Researcher: The target is a DUF4375 domain-containing protein from a Chloroflexota bacterium.

Target sequence: MSEQPNQDRVAALLKDALDGDLAHIDELRRASQEQLHLAGQALGGELTFGRMTVLRVLRDWRDGKLTNEQVHWWALLMFVGAFPEEWTPYGWRSHFSSQSIQVDYSDDEDVNDIVFELKDLGDFDDEGRIAAEVDNMIRQLSDS

Starting binder: PRRRRRPGESEEAYERRREVEKRLYRALKKVFKVIRELAAEGRLTEEEAYRLMEELEERVEEIVDNL

Computed backbone of the complex, before any changes:
């Protein structure tokens, strides 16, 4: 049996990711772009999440329940609406031009800034700096 | 590359450059939403929409590289 999740499973995992539950993010990453697209449509087309989602991810990450890679993949999915399979100099354009889902959090500047930083985990010069800011990010989202 | 602090770049200059980058990509995502809506309405073909988004992203990357 392929490790690729079935379609109903993908929609459930995407919903979990939008709620900040990344326990199965590695499984969600194995879904195809078409499966992600269909899951996004099943969840209402244009997807949203709030500060509580990001706080859950940050707290789980701070507590050692999530790896840097898992947070990176989640943030990348939120930022560009896709999972790339390989990094190339041109993968960036492929991410934006071939979005599988549409996720909108543009009305919350703090969420925007934090997701932008988290998607850069694994871009080697900033990884430790971003991790050192986790408590500040939690404070930023907790305060109005 | 663009996420790294440049040789000799102060922390303050780096933070300003990242702030401009964040604003540019936020704006780009909003434009992409409009382009996708036009394609969904049939006012652009899927190919035209992808080509336009690719060209816009490339131009934003050029701007970011020269900040």
């Amino acid at each position: 049996m392929s490790e690729q999740p079935n379609q109903d499973r993908v929609a459930a995992l995407l919903k979990d990711a939008l709620d900040g539950d990344l326990a199965h993010i590695d499984e969600l990453r194995r879904a195809s772009q078409e499966q992600l697209h269909l899951a996004g449509q099943a969840l209402g087309g244009e997807l949203t999440f709030g500060r509580m989602t990001v706080l859950r991810v940050l707290r789980d990450w701070r507590d050692g329940k999530l790896t840097n890679e898992q947070v990176h993949w989640w943030a990348l999915l939120m930022f560009v609406g896709a999972f790339p399979e390989e990094w190339t100099p041109y993968g960036w354009r492929s991410h934006f031009s071939s979005q599988s889902i549409q996720v909108d959090y543009s009305d919350d500047e703090d969420v925007n800034d934090i997701v932008f930083e988290l998607k850069d985990l694994g871009d080697f010069d900033d990884e430790g700096r971003i991790a050192a800011e986790v408590d500040n990010m939690i404070r930023q989202l907790s305060d109005s | 590359p663009r996420r790294r602090r440049r040789p000799g770049e102060s922390e303050e200059a780096y933070e300003r450059r990242r702030e401009v980058e964040k604003r540019l990509y936020r704006a780009l995502k909003k434009v992409f939403k409009v382009i996708r809506e036009l394609a969904a309405e049939g006012r652009l073909t899927e190919e035209e929409a992808y080509r336009l988004m690719e060209e816009l992203e490339e131009r934003v990357e050029e701007i970011v590289d020269n900040l």

Modeller: Every structure and binding outcome here is predicted, not measured.

Researcher: The first candidate has binder substitutions R4->N and Y50->L. R4, in the opening loop, pairs with target D125, and Y50, in helix 2, rests on target S97. Is binding up, down or flat?

Modeller: Flat, by prediction, so the starting design remains our template. N4 lies against target F124 and L50 only grazes S97, suggesting neither original contact is essential.

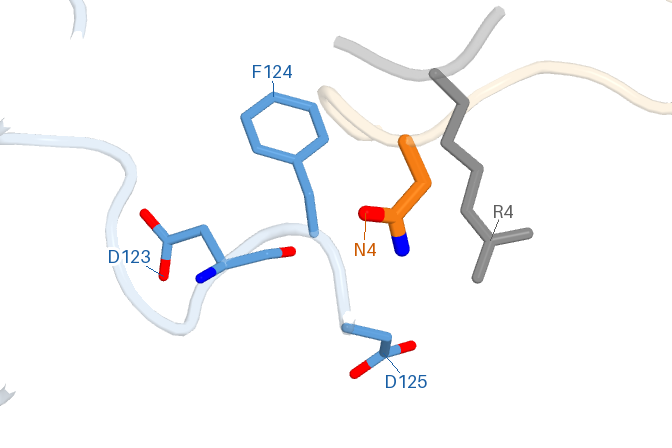
R4->N near target D123, F124 and D125, with the old side chain gray, the new one orange and target residues blue. Each close-up shows one of several predicted models, with close polar atoms joined by dashes; the discussion ignores those that don't recur across predictions.

Researcher: In helix 1, R18 forms salt bridges with target E117 and D120, while K22 bridges to E117 and touches D113 and F116. Does R18->S with K22->E lose affinity?

Modeller: Yes, the predicted loss is large, and no reliable bound arrangement emerges. Removing both positive charges and adding a negative one probably clashes with this acidic target helix.

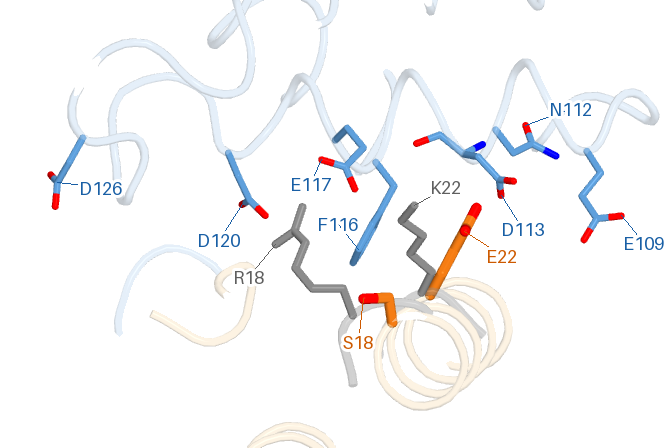
K22->E and R18->S near target D113, F116, E117 and D120.

Researcher: Y14, in helix 1, just brushes target D126. Does Y14->W make the binder stick better?

Modeller: No, predicted binding stays roughly where it was. The larger ring reaches target R129, apparently to little benefit.

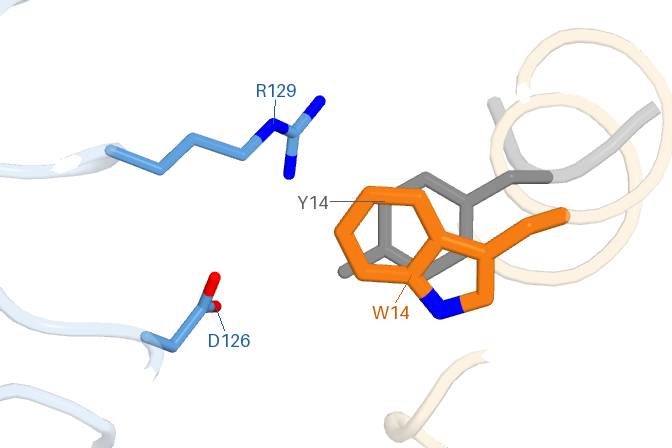
Y14->W near target D126 and R129.

Researcher: R36, in helix 1, hydrogen-bonds to target Q99 and touches Q102. Up, down or flat for R36->N?

Modeller: The prediction is flat. N36 hydrogen-bonds to Q102 instead, perhaps an even trade.

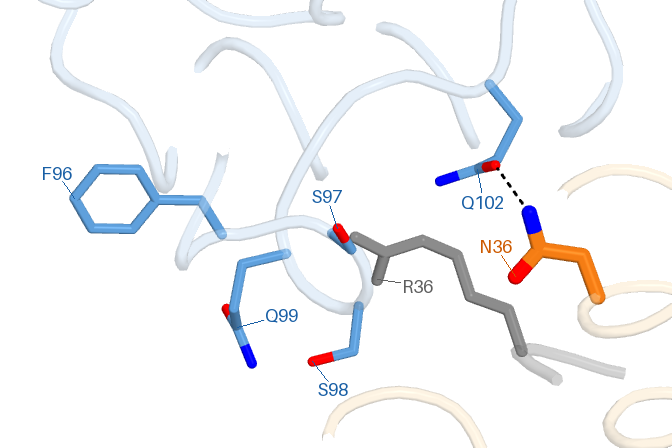
R36->N near target Q99 and Q102.

Researcher: Next come R3->G, R26->K, K29->R and F32->R. Loop residue R3 pairs with target D120 and D123. In helix 1, R26 pairs with target E109 and D113, K29 bonds to the backbone of F79, and F32 contacts F96. Is affinity lost?

Modeller: No, predicted affinity is preserved, in a shifted pose. G3 gives up its salt bridges, but K26 keeps those at its position. R29 adds hydrogen bonds to target Y105 and the V103 backbone, and R32 still meets F96. Gains and losses may cancel.

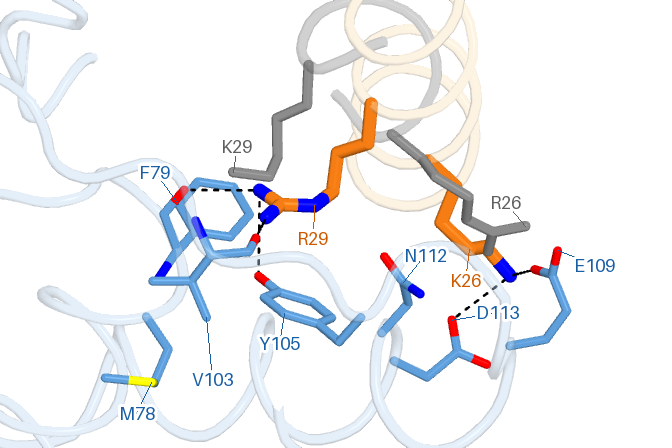
K29->R and R26->K near target F79, V103, Y105, E109 and D113.

Researcher: Does R3->E with K22->F improve binding? These alter the arginine at target D120 and D123 and the lysine at target E117.

Modeller: No, predicted binding is worse, with no dependable pose. E3 could repel the aspartates and F22 cannot pair with E117, but their effects are inseparable here.

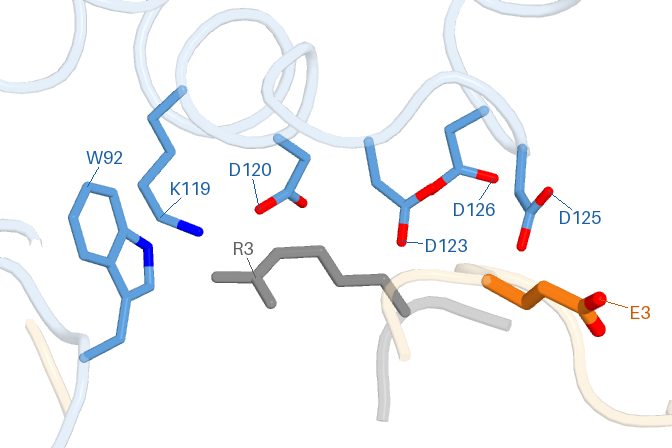
R3->E near target D120, D123 and D125.

Researcher: F32 leans on target F96, which M53 in helix 2 only skims. Which way does F32->T with M53->L go?

Modeller: It is predicted to be flat. T32 still touches F96, binder L28 joins in, and L53 stays marginal. An aromatic ring seems optional at position 32.

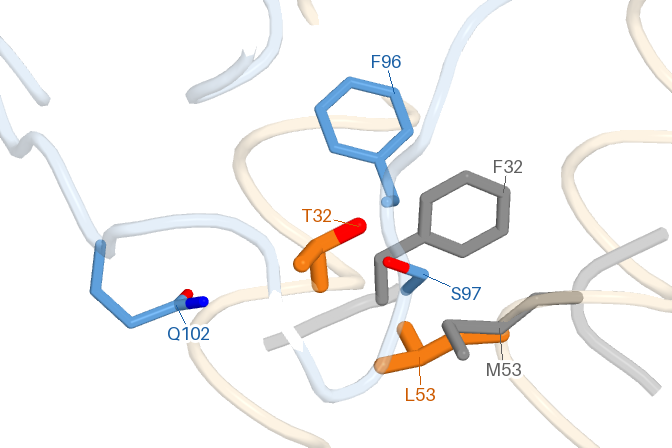
F32->T and M53->L near target F96 and S97.

Researcher: K33, in helix 1, pairs with target D104, and Y50 lies against target S97. Do K33->R and Y50->T cost affinity?

Modeller: No, modelled affinity holds. R33 reaches target D107 as well as D104, while T50 hardly meets S97. The extra salt bridge brings no evident net gain.

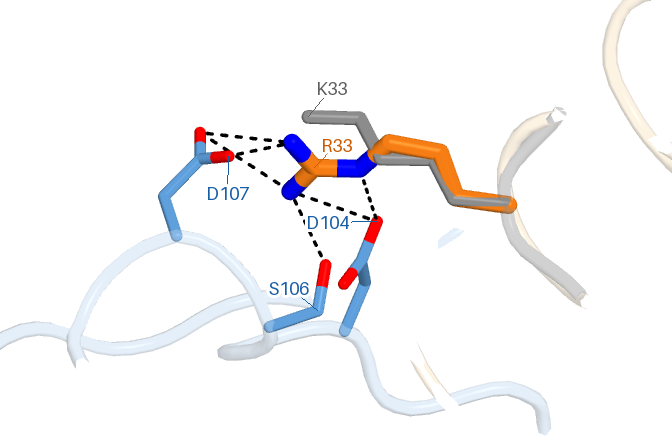
K33->R near target D104 and D107, with the old binder laid onto the new pose.

Researcher: Does E37->R with Y50->N bind better? E37, in helix 1, has no lasting target contact, and Y50 has its contact with target S97.

Modeller: Yes, predicted binding improves, and this becomes the template. The pose shifts, and N50 hydrogen-bonds to the side chain and backbone of target S98, while R37 finds no stable partner. A small amide plausibly suits this polar loop, since leucine and threonine make no such bonds, though R37 may contribute.

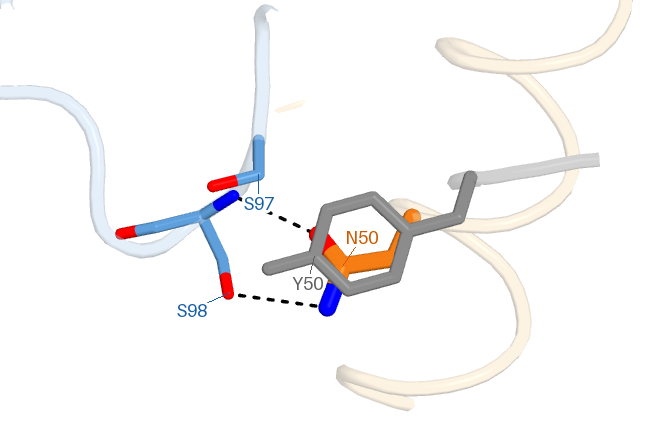
Y50->N near target S97 and S98.

Researcher: Up, down or flat for K22->Q with F32->H? K22 still pairs with target E117, and F32 contacts target F96.

Modeller: Down, in the prediction. H32 keeps touching F96, and Q22 hydrogen-bonds to target D113 but loses E117. The missing charge is a likely cause, although histidine may share the blame.

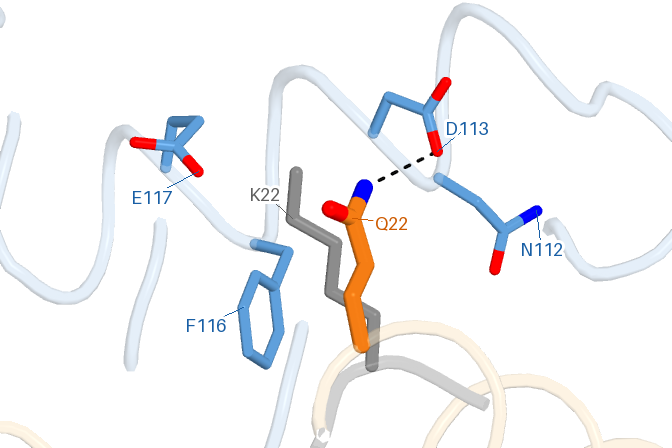
K22->Q near target D113, F116 and E117.

Researcher: Does F32->A alone, replacing the ring against target F96, lose affinity?

Modeller: Yes, predicted affinity falls. A32 makes no lasting contact, and binder L28 meeting F96 does not make up for it. Threonine and arginine both reach F96, so alanine is probably too short.

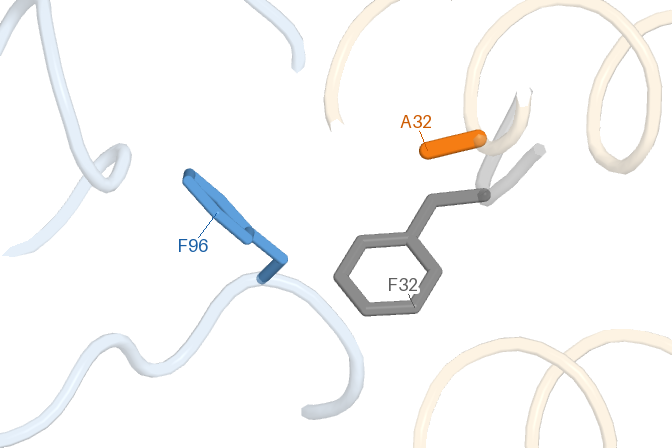
F32->A near target F96.

Researcher: R4 now touches target F124. K29 contacts target F79 and F96, hydrogen-bonding to the F79 backbone and Y105. Do R4->K and K29->Y help?

Modeller: No, binding is predicted to worsen. K4 loses its contact, and Y29 lies against target F79 and W92 without the hydrogen bonds. The pose shifts and binder E21 and Y25 lose contacts, suggesting the ring fits poorly where lysine does.

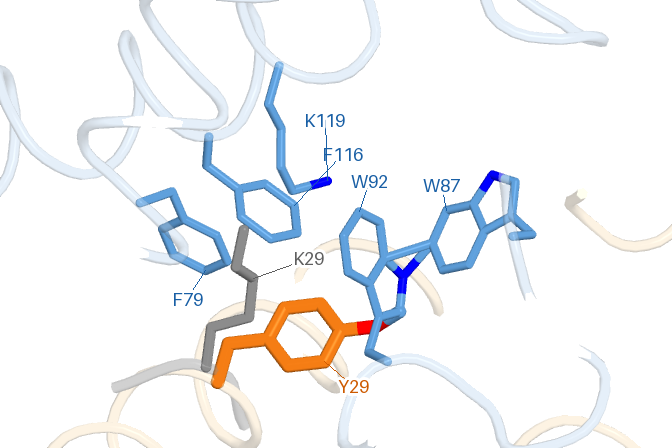
K29->Y near target F79 and W92, with the old binder laid onto the new pose.

Researcher: Up, down or flat for K29->S with E58->G? K29 has those same hydrogen bonds, and E58, in helix 2, pairs with target R93.

Modeller: Sharply down, by prediction. S29 only touches target Y105, and G58 loses the salt bridge. Serine is probably too short to reach the F79 backbone, and glycine may also destabilize helix 2.

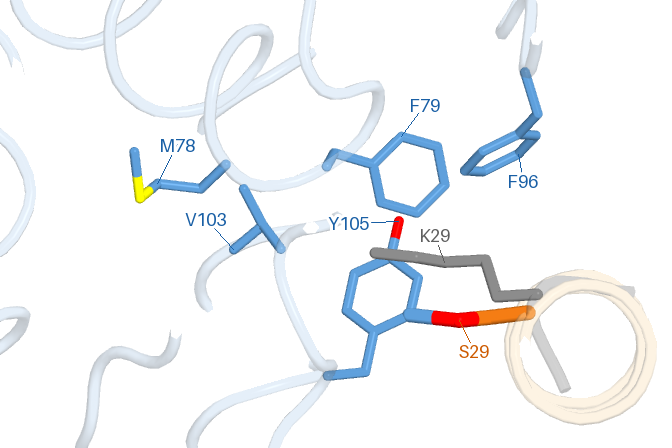
K29->S near target F79, F96 and Y105.

Researcher: In helix 2, E54 has no regular partner, while E57 touches target S94 and F96 and bonds to the F96 backbone. Do E54->D and E57->N lose affinity?

Modeller: Yes, computed affinity drops. N57 keeps F96 but not S94. D54 hydrogen-bonds to target S98 while binder N50 lets go of it, so D54 may displace a better partner.

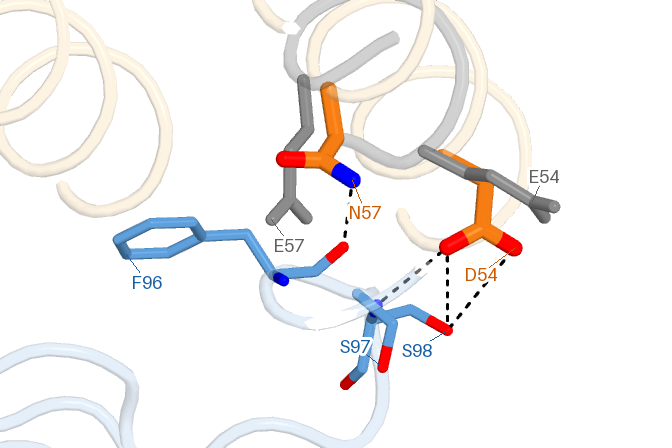
E57->N and E54->D near target F96 and S98, with the old binder laid onto the new pose.

Researcher: Do P1->R, R2->Y, E21->S and K29->Q improve binding? In the loop, P1 touches target G91 and D123, and R2 has no firm contact. In helix 1, E21 rests on target F116, and K29 bonds to target F79 and Y105.

Modeller: No, predicted binding is worse, and the pose moves. R1, Y2 and S21 only brush the target. Q29 keeps the F79 backbone bond but loses Y105. Several weakened contacts could be responsible.

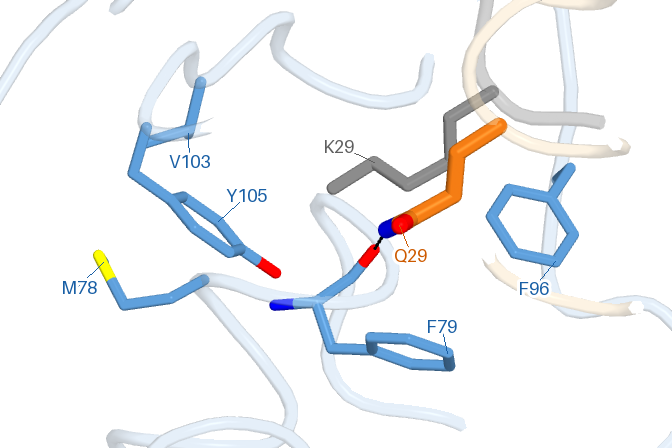
K29->Q near target F79, F96 and Y105.

Researcher: R18 touches target F116 and pairs with E117 and D120. Up, down or flat for R18->Y?

Modeller: Up, as predicted, making this the template. Y18 lies across F116, E117 and D120 and hydrogen-bonds to D120. A broad ring with a polar tip seems to suit this aromatic and acidic patch better than a charge does.

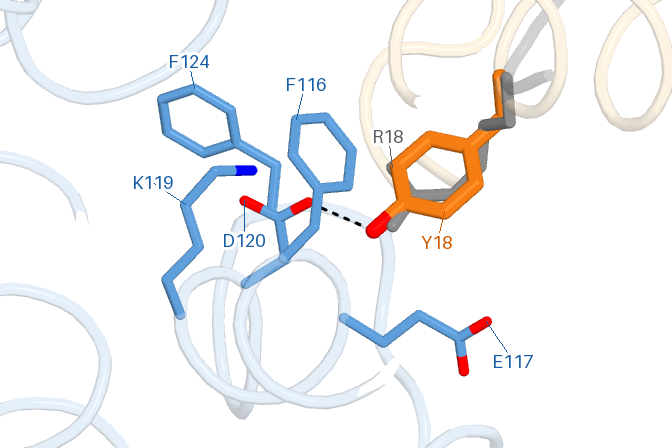
R18->Y near target F116, E117 and D120.

Researcher: R36 now pairs with target E46 and touches Q102. Does R36->Y lose affinity?

Modeller: No, predicted affinity is about the same, so the template stays. Y36 touches target S97 and Q102 and bonds to the S97 backbone, while binder R37 takes over target E46, perhaps evening things out.

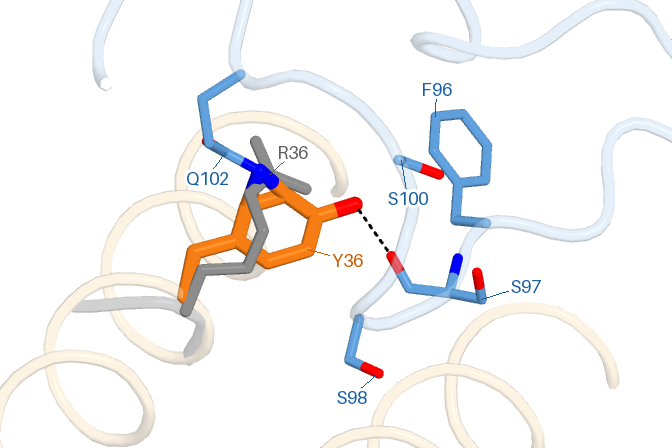
R36->Y near target S97 and Q102, with the old binder laid onto the new pose.

Researcher: Do R3->H, Y14->W, R26->T and R36->Y together bind better? R3 now grazes target F124 and D125, and Y14 has no steady partner. R26 pairs with target D113 and touches E109 and N112, and R36 pairs with target E46.

Modeller: Yes, predicted binding improves, and all four enter the template. In a shifted pose, H3 hydrogen-bonds to target D120 and D123, and H3, W14 and Y18 gather around target F124. T26 bonds to target N112, and Y36 to the S97 backbone. Enclosing F124 may matter, but no substitution earns sole credit. W14 and Y36 each changed little alone on earlier templates.

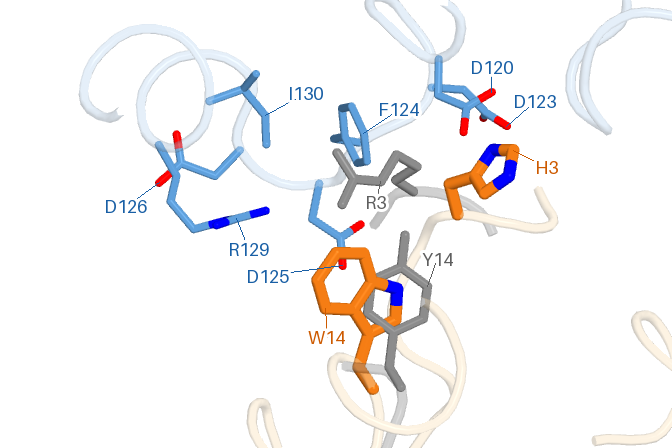
R3->H and Y14->W near target D120, D123 and F124.

Researcher: R23, in helix 1, forms salt bridges with target E109 and D113. Up, down or flat for R23->W?

Modeller: Far down, by prediction. W23 makes no lasting contact, and binder H3 loses several of its own. The charge pairing probably steadies the whole pose.

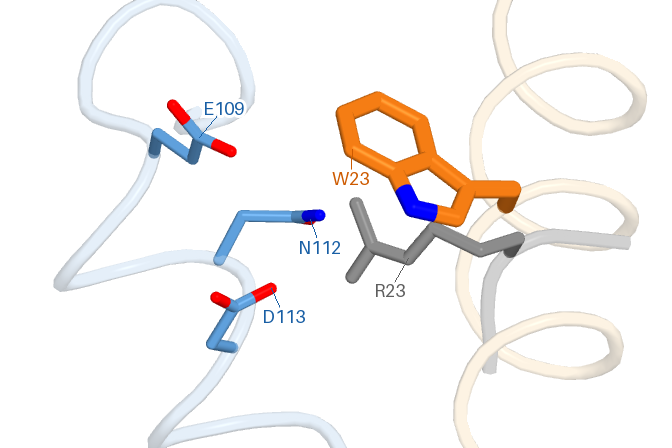
R23->W near target E109, N112 and D113.

Researcher: Which design is best overall?

Modeller: The current template, carrying R3->H, Y14->W, R18->Y, R26->T, R36->Y, E37->R and Y50->N. It is predicted to bind far better than the start, with a confidently modelled interface.

Final binder: PRHRRRPGESEEAWERRYEVEKRLYTALKKVFKVIYRLAAEGRLTEEEANRLMEELEERVEEIVDNL

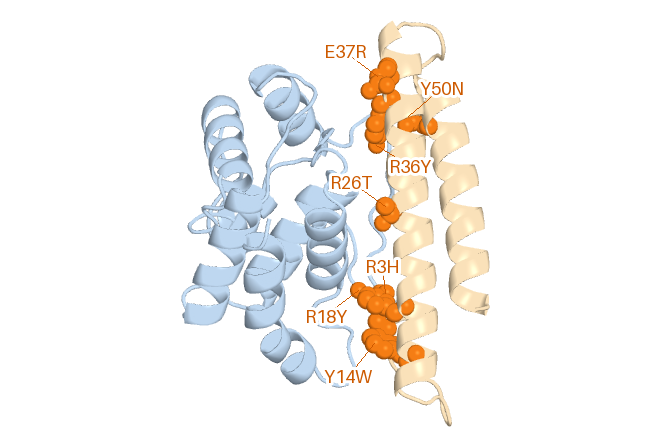
The final complex, with the target pale blue, the binder pale orange and side chains that differ from the start as orange spheres.

Researcher: What does this target want from a binder?

Modeller: The predictions favor positive side chains facing its acidic helix: arginine at binder position 23 for target E109 and D113, and probably lysine at 22 beside target D113 and F116. Binder position 29 suits a long, positive hydrogen-bond donor, lysine or arginine, that reaches the target backbone around F79.

Rings are favored around target F116 and F124, most clearly binder Y18, with H3 and W14 supported only as part of a group. Binder position 32 needs enough reach to meet target F96. The target loop from F96 to S98 suits hydrogen-bonding partners such as binder N50 and E57.

The predictions argue against tryptophan at binder position 23 and alanine at 32. From combined substitutions, they also caution against acids at 3 or 22, uncharged residues at 22 or 29, and a rival to N50 at 54. Extra contacts alone often leave predicted binding unchanged.